Fitting a nanobody to an ORF6C domain-containing protein

A tyrosine sits on a helix of this ORF6C domain-containing protein from Planococcaceae, offering a binder both a greasy ring and a polar hydroxyl. Small hydrophobic residues flank it, with an acidic stretch nearby.

The target: MLPLQLRLRKAVSTRVYEMTDDPDARQVYFRLLYAALKRRYHVRSYREIKQSQLQDALRFIENWRGGYYE

The starting nanobody: QVQLQESGGGLVQPGGSLRLSCAASGSISSFEFMGWYRQPPGKQREWVATILRSDDTLYADSVKGRFAISRDNAKNTVYLQMNDLKPEDTAVYYCNAHKIGATSWGQGTQVTVSS

This is the structural model for those sequences.
């Protein structure tokens, strides 16, 4: 596995688990956060995020507040 | 604790339409999101659609283009318009409201799509 993709997946999971203990709500939060990533970086999948974007993406994930954009 | 009550389920032929309503006992404006889940016979409950406080919406791939979620804050109600219904849409549909630290579920309404 590329470290880039693993780091992004772990960051997303960490953030969603911080948001709630409710597994049904986590389904929604995962979809929201991955959609926010795709929107922010103009990609069809988080796997298309490039190494040069990694630090910005990690910061975005860590600060994400559960919204459509932020 | 806000209480949620679904309505509008029933029996419909393939290709038909139904509109589900989810009435809340109080204000829904404080929830981060509300949405619909469904439990098909003998299967796990699955996510269908979500509406955010911002009115942004998300849909499961299996329902995109056929279902539309909407909200009326004045009536404290969320709707699910279901068009072009298929036998695979047969399930108990549950309304859900979520904010940090609190989740509310309705009791469910049966939707049966059968020829």
């Amino acid at each position: 596995m590329l470290p880039l993709q693993l780091r992004l997946r772990k960051a997303v999971s960490t953030r969603v688990y911080e948001m709630t203990d409710d597994p049904d709500a986590r389904q929604v939060y995962f979809r929201l956060l991955y959609a926010a990533l795709k929107r922010r970086y103009h990609v069809r999948s988080y796997r298309e995020i490039k190494q040069s974007q990694l630090q910005d993406a990690l910061r975005f994930i860590e600060n994400w507040r559960g919204g459509y954009y932020e | 604790q806000v209480q949620l009550q679904e309505s509008g389920g029933g029996l419909v032929q393939p290709g038909g339409s139904l509109r589900l309503s989810c009435a809340a006992s109080g204000s829904i404006s404080s929830f981060e999101f509300m949405g619909w889940y469904r439990q098909p016979p003998g299967k796990q409950r699955e996510w269908v659609a979500t509406i955010l406080r911002s009115d942004d919406t998300l849909y499961a791939d299996s329902v995109k283009g056929r279902f539309a979620i909407s909200r009326d804050n004045a009536k404290n109600t969320v709707y699910l318009q279901m068009n072009d219904l298929k036998p695979e849409d047969t399930a108990v549909y549950y309304c859900n409201a979520h904010k940090i630290g609190a989740t509310s579920w309705g009791q469910g309404t049966q939707v049966t799509v059968s020829s």

Numbering is sequential along each chain. The structures are computed, and every verdict on binding comes from a prediction, with nothing measured.

That tyrosine is the target's Tyr29, which the binder initially touches with Phe33 and His98. Each mutant is compared with the parent sequence, meaning the best design so far.

With F33S and I100T, predicted binding weakens sharply. The binder's Phe33, in CDR1, covers the target's Ala25, Val28 and Tyr29, while Ile100 in CDR3 rests on target Met19. Both replacements are smaller and more polar, and no reliable pose emerges. Lost hydrophobic surface is a plausible cause.

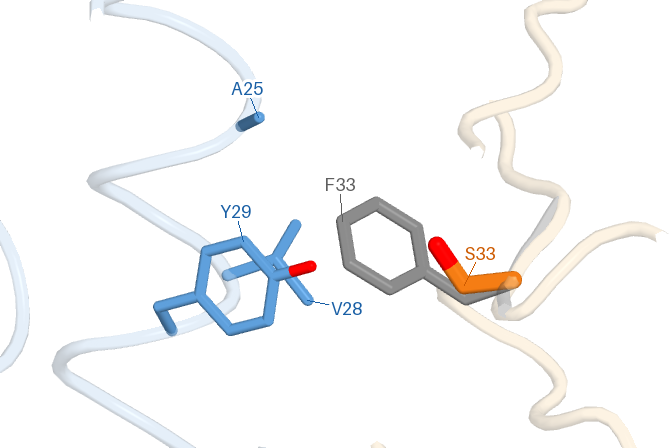
F33S laid onto the parent's pose by target Ala25, Val28 and Tyr29, with the old side chain gray, the new one orange and target residues blue. The close-ups each come from a single predicted structure, whose polar contacts are dashed; the description keeps to bonds found in a majority of the models.

With L58I installed, the nanobody is predicted to be a better binder. Both versions of this CDR2 residue lie against the target's Leu32, so the contacts don't explain the gain. Ile58 is carried forward.

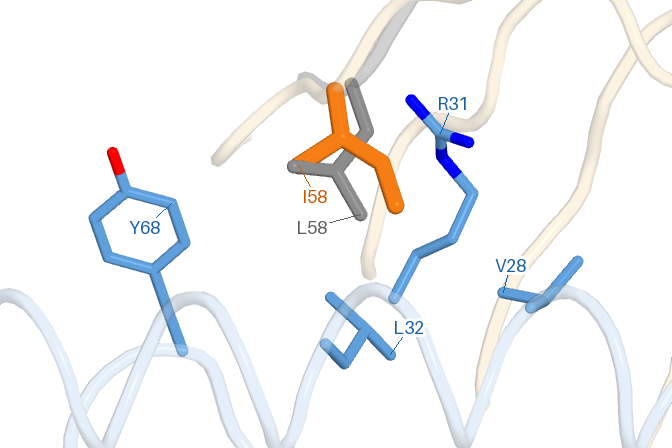
L58I near target Arg31 and Leu32.

Next come E32I and H98V, and the mutant outperforms the parent sequence in the model. In CDR1, a glutamate that only grazed the target's Tyr29 becomes an isoleucine packed against Tyr29 and Gly66. In CDR3, Val98 keeps the histidine's packing on target Ala25 and Tyr29. The binder's Phe33 now reaches target Leu32, Ile100 reaches Arg65, and Gly101 forms a backbone hydrogen bond with Met19, although Ile58 loosens and Thr103 loses its hydrogen bond to Asp22. Nonpolar neighbors seem to suit the tyrosine ring. Both mutations stay, sharing the credit.

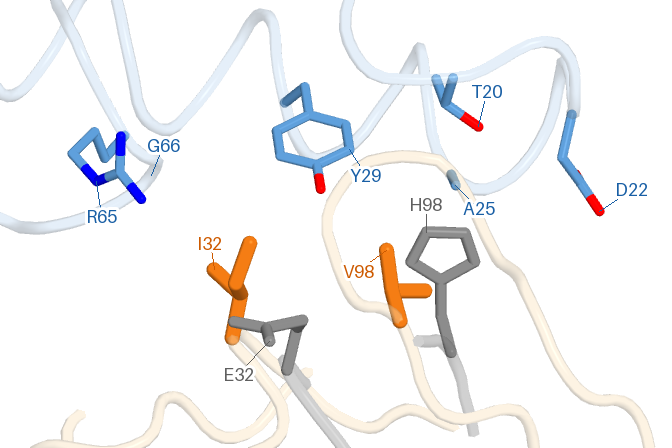
E32I and H98V around target Ala25, Tyr29 and Gly66.

The predicted affinity with F33W and I58Y falls far below the parent's. Larger rings replace both the binder's Phe33 and its Ile58, which only skims target Arg31 and Leu32. The model cannot place this mutant confidently, perhaps because of the combined bulk.

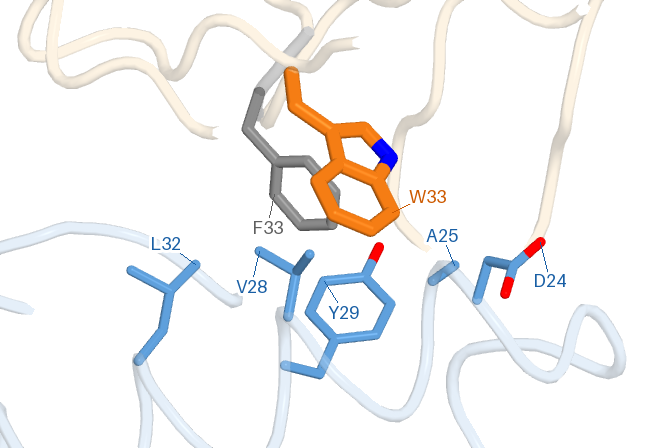
F33W beside target Ala25, Val28, Tyr29 and Leu32.

With G101K, predicted binding holds steady. This CDR3 lysine keeps the backbone hydrogen bond to the target's Met19, packs against Glu18 and Met19, and forms a salt bridge with Asp21. The extra contacts bring no clear gain, so the parent stands.

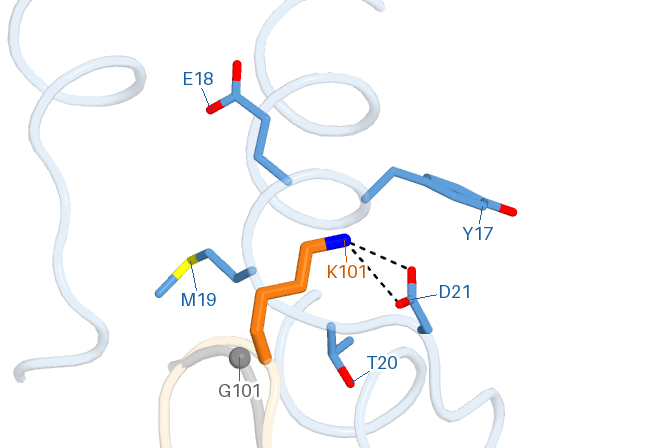
G101K near target Glu18, Met19 and Asp21.

Carrying I32N and V98E, the nanobody is expected to be a far poorer binder. Both new side chains hydrogen-bond to the target's Tyr29, and Glu98 still packs on it and Ala25, but Asn32 gives up the isoleucine's packing. The bonds probably fail to repay the cost of pulling polar groups out of water.

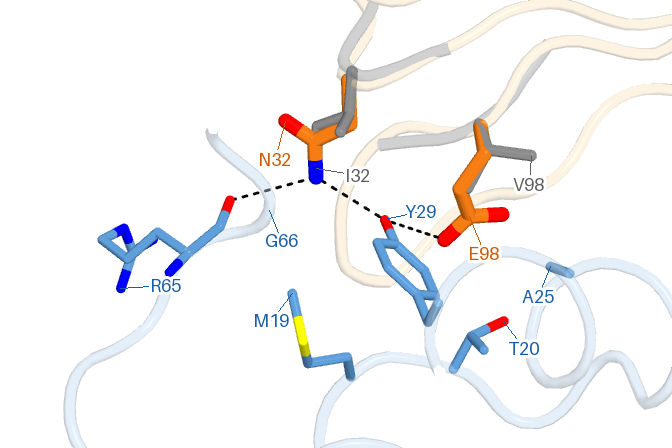
I32N and V98E around target Ala25, Tyr29 and Gly66.

Pairing I32N with V98D also leaves the mutant far behind the parent in the model. The binder's Asn32 now bonds to the backbone of target Gly66, while Asp98 touches and bonds to Tyr29 but misses Ala25. Binder contacts with target Val28, Arg65 and Met19 also drop away, again suggesting that this patch prefers hydrophobic partners.

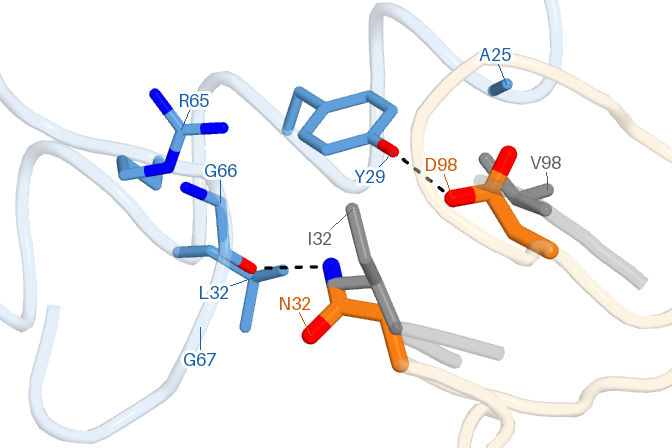
I32N and V98D near target Ala25, Tyr29 and Gly66.

The computed affinity with I32V and K99E about equals the parent's. The binder's shorter Val32 keeps target Gly66 but lets go of Tyr29. CDR3 position 99 hardly meets the target with either charge, which may be why the reversal is tolerated. Neither mutation is kept.

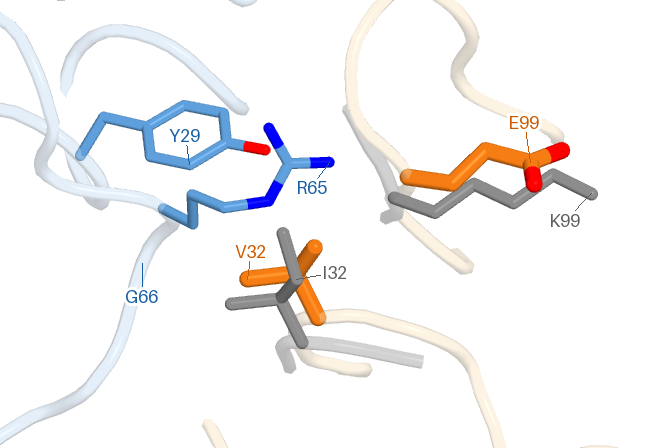
I32V and K99E near target Tyr29, Arg65 and Gly66.

With L52F and G101V, predicted binding drops steeply. The binder's Leu52, in CDR2, lies against target Leu32 and Tyr68, and Gly101 bonds to Met19. A ring might crowd the first spot, or a branched side chain strain the second, but without a trustworthy pose these are guesses.

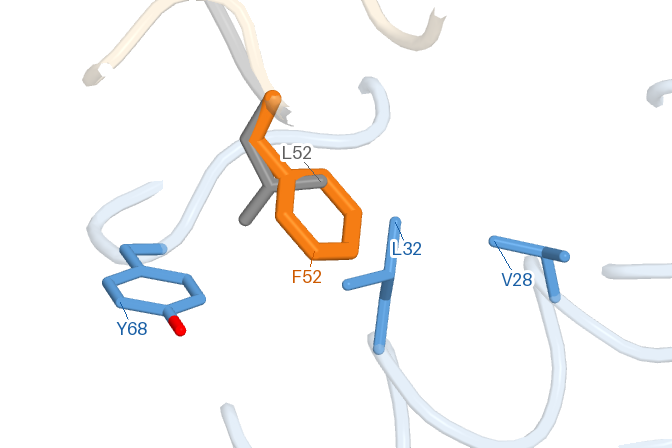
L52F laid onto the parent's pose by target Val28, Leu32 and Tyr68.

F33L alone makes for a much worse predicted binder. Leucine still touches the target's Val28 and Tyr29 but misses Ala25 and Leu32. The binder's Ile58 regains target Leu32, while Ile100 loses Arg65. Being hydrophobic is apparently not enough here without the breadth of a ring.

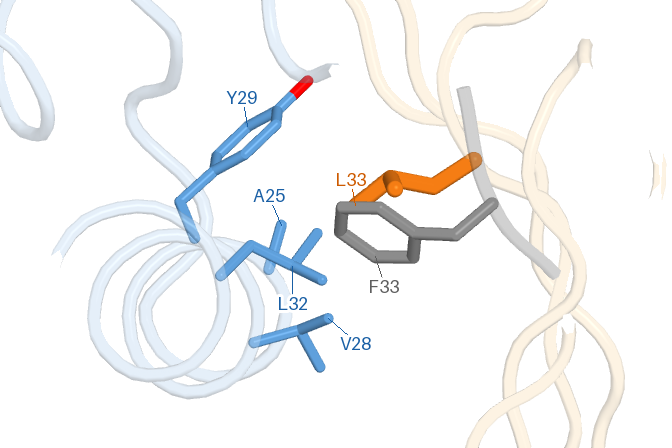
F33L against target Ala25, Val28, Tyr29 and Leu32.

The I100R mutant underperforms the parent sequence in the model. Arginine keeps the isoleucine's contact with target Met19, loses Arg65, and brings its positive charge close to the target's Arg15, where repulsion is likely. The binder's Trp105 also slips off target Asp22.

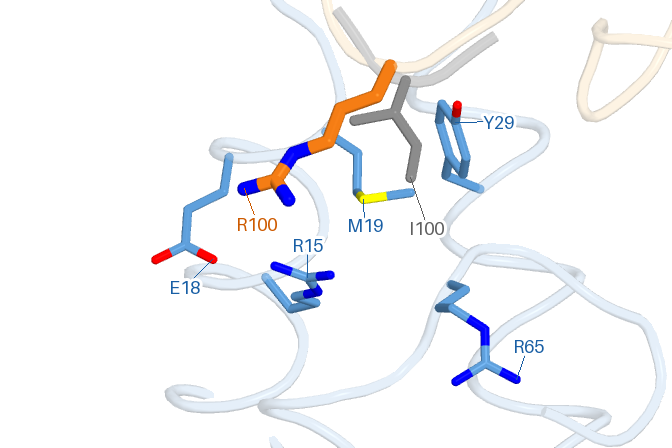
I100R near target Arg15, Met19 and Arg65.

The expected affinity with G101S and T103Y trails the parent's by a wide margin. In CDR3, Tyr103 packs on the target's Asp22 as threonine did, but Ser101 loses the backbone bond to Met19. The binder's Ile100 and Trp105 shed contacts too, so one or both mutations may unseat the loop.

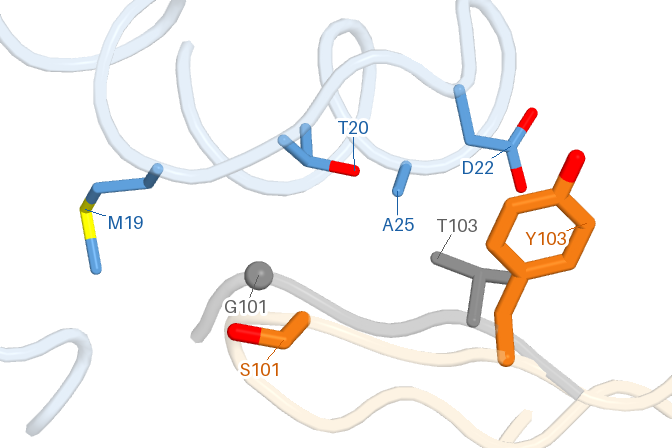
G101S and T103Y near target Met19 and Asp22.

With F33Y, modelled binding weakens greatly. The mutation adds only a hydroxyl, yet no dependable pose remains. That polar tip may be hard to accommodate among the target's Ala25, Val28, Tyr29 and Leu32.

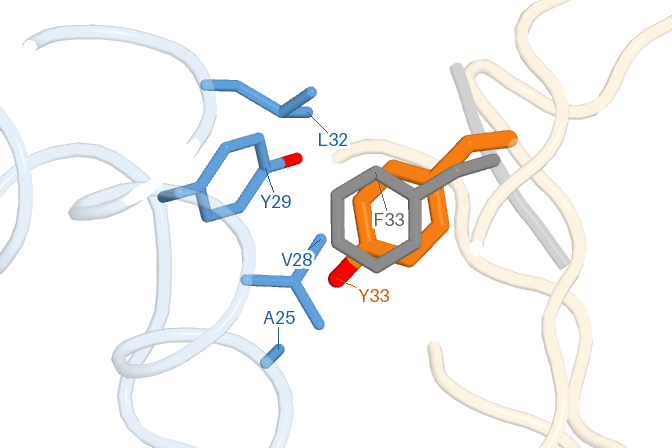
F33Y beside target Ala25, Val28, Tyr29 and Leu32.

With I58K in place, the nanobody is predicted to bind far less well. It docks differently, with the lysine packing on the target's Met19 and bonding to its backbone, away from the isoleucine's place by Arg31 and Leu32. A positive charge beside target Arg31 may disfavor the original pose.

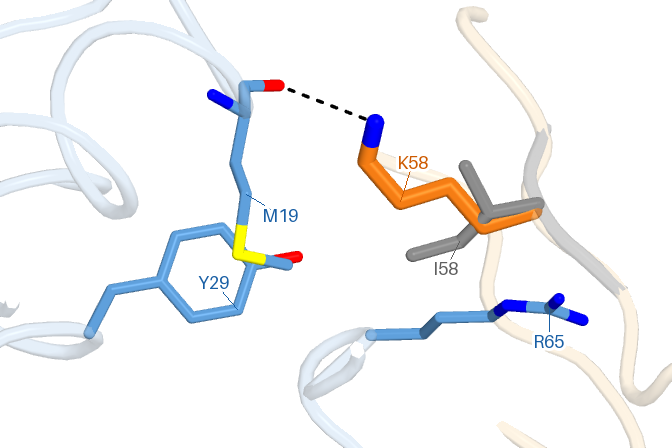
I58K near target Met19, Tyr29 and Arg65, with the parent laid onto the new pose.

D56T with I100P falls well short of the parent in the prediction. In CDR2, Thr56 keeps the aspartate's contact with target Tyr68 and adds Tyr69. Pro100, however, only brushes the target's Met19 and Arg65, where isoleucine packed. That loss could be responsible, though neither mutation is tested alone.

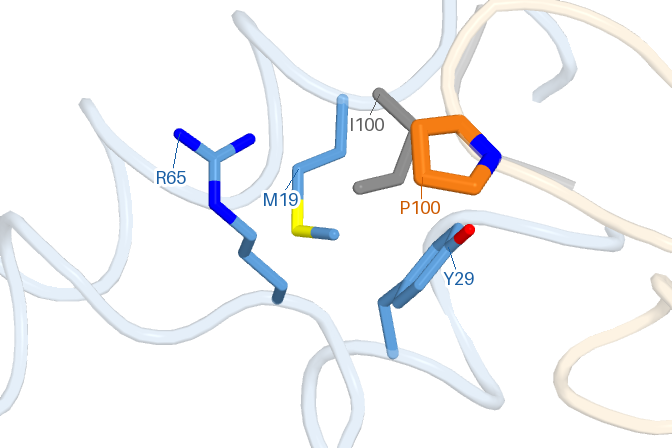
I100P near target Met19, Tyr29 and Arg65.

The predicted affinity with L52P and G101K exceeds the parent's. Pro52 largely withdraws from the target's Leu32 and Tyr68, but its CDR2 neighbors engage: Ser54 packs on target Tyr68, Asp56 forms a salt bridge with Arg39, and Ile58 rests on Arg31. The binder's Lys101 again holds target Met19 and Asp21, while Ile100 loses Arg65 and Trp105 stops packing on Asp22. Since G101K alone changed little, the proline probably helps by reshaping CDR2, perhaps in concert with the lysine. Both mutations enter the parent sequence.

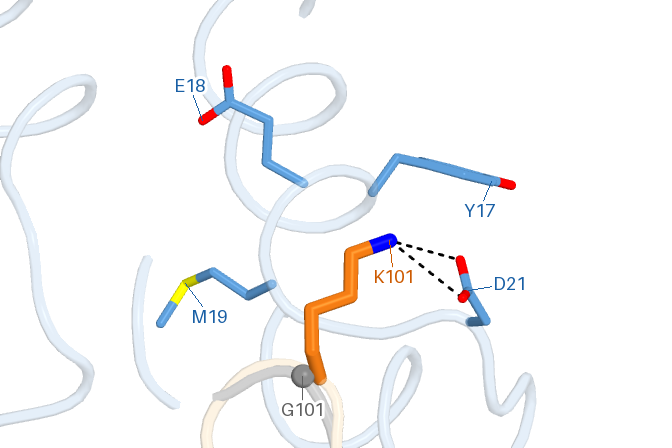
G101K beside target Glu18, Met19 and Asp21.

With P52D, predicted binding weakens. Aspartate makes as little contact as proline. The binder's Arg53 gains a hydrogen bond to the backbone of target Arg65, but Ser54 leaves target Tyr68 and Asp56 loses its salt bridge to Arg39. This fits the idea that proline works through loop shape.

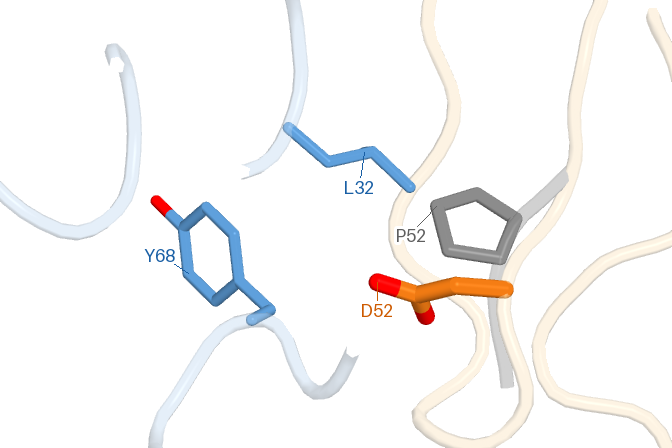
P52D near target Leu32 and Tyr68.

With F33I and D56P installed, the model predicts a much inferior binder. Like leucine before it, Ile33 reaches the target's Val28 and Tyr29 but not Ala25 or Leu32. Pro56 keeps target Tyr68 but cannot pair with Arg39. The binder's Asp55 replaces Ser54 against that tyrosine, seemingly without making up the losses.

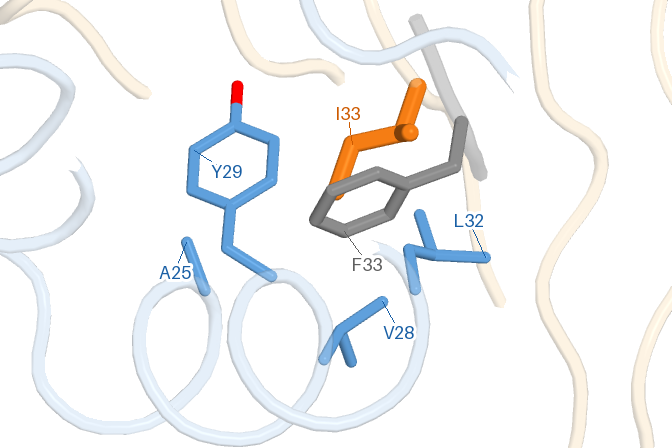
F33I against target Ala25, Val28, Tyr29 and Leu32.

The F33W and K101H mutant is predicted to underperform the parent. Tryptophan finds a pose here, touching the target's Ala25, Val28 and Leu32 but missing Tyr29, and the binder's Val98 loses Ala25. His101 keeps target Met19 and bonds to the backbone of Glu18, but forfeits the Asp21 salt bridge. Either mutation could account for the decline.

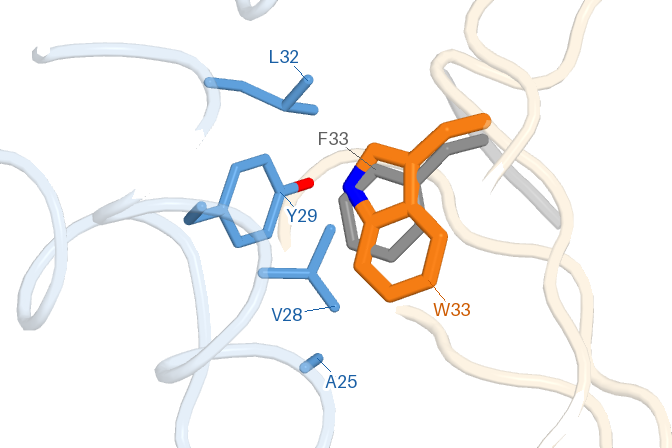
F33W beside target Ala25, Val28, Tyr29 and Leu32.

The best design carries E32I, L52P, L58I, H98V and G101K. Its modelled interface is confident, and it is predicted to bind far better than the starting nanobody.

Its sequence: QVQLQESGGGLVQPGGSLRLSCAASGSISSFIFMGWYRQPPGKQREWVATIPRSDDTIYADSVKGRFAISRDNAKNTVYLQMNDLKPEDTAVYYCNAVKIKATSWGQGTQVTVSS

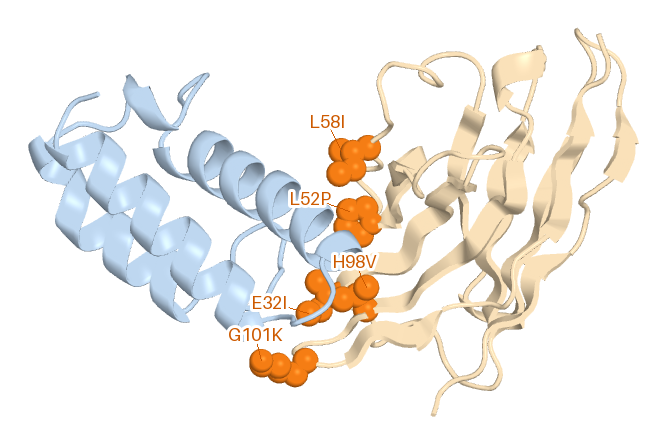
The final complex, with the target pale blue, the binder pale orange and side chains that differ from the start as orange spheres.

For this target, the predictions favor hydrophobic cover over Ala25, Val28, Tyr29 and Leu32. Phenylalanine at binder position 33 spans the patch, and every mutant replacing it fares worse. Branched nonpolar residues at 32 and 98 flank it, with isoleucines at 58 and 100 by target Arg31 and Met19.

Around that center, the models favor proline at binder position 52, which appears to set Ser54 against target Tyr68 and Asp56 against Arg39. Position 101 takes glycine or lysine, keeping the backbone bond to target Met19. The framework's Tyr37, Arg45 and Trp105 hold target Asp24, and Trp47 and CDR2's Thr50 meet Val28, though none of these is varied. The predictions argue against a polar pair at binder positions 32 and 98, and against positive charge at 58 or 100, where the target has arginines waiting.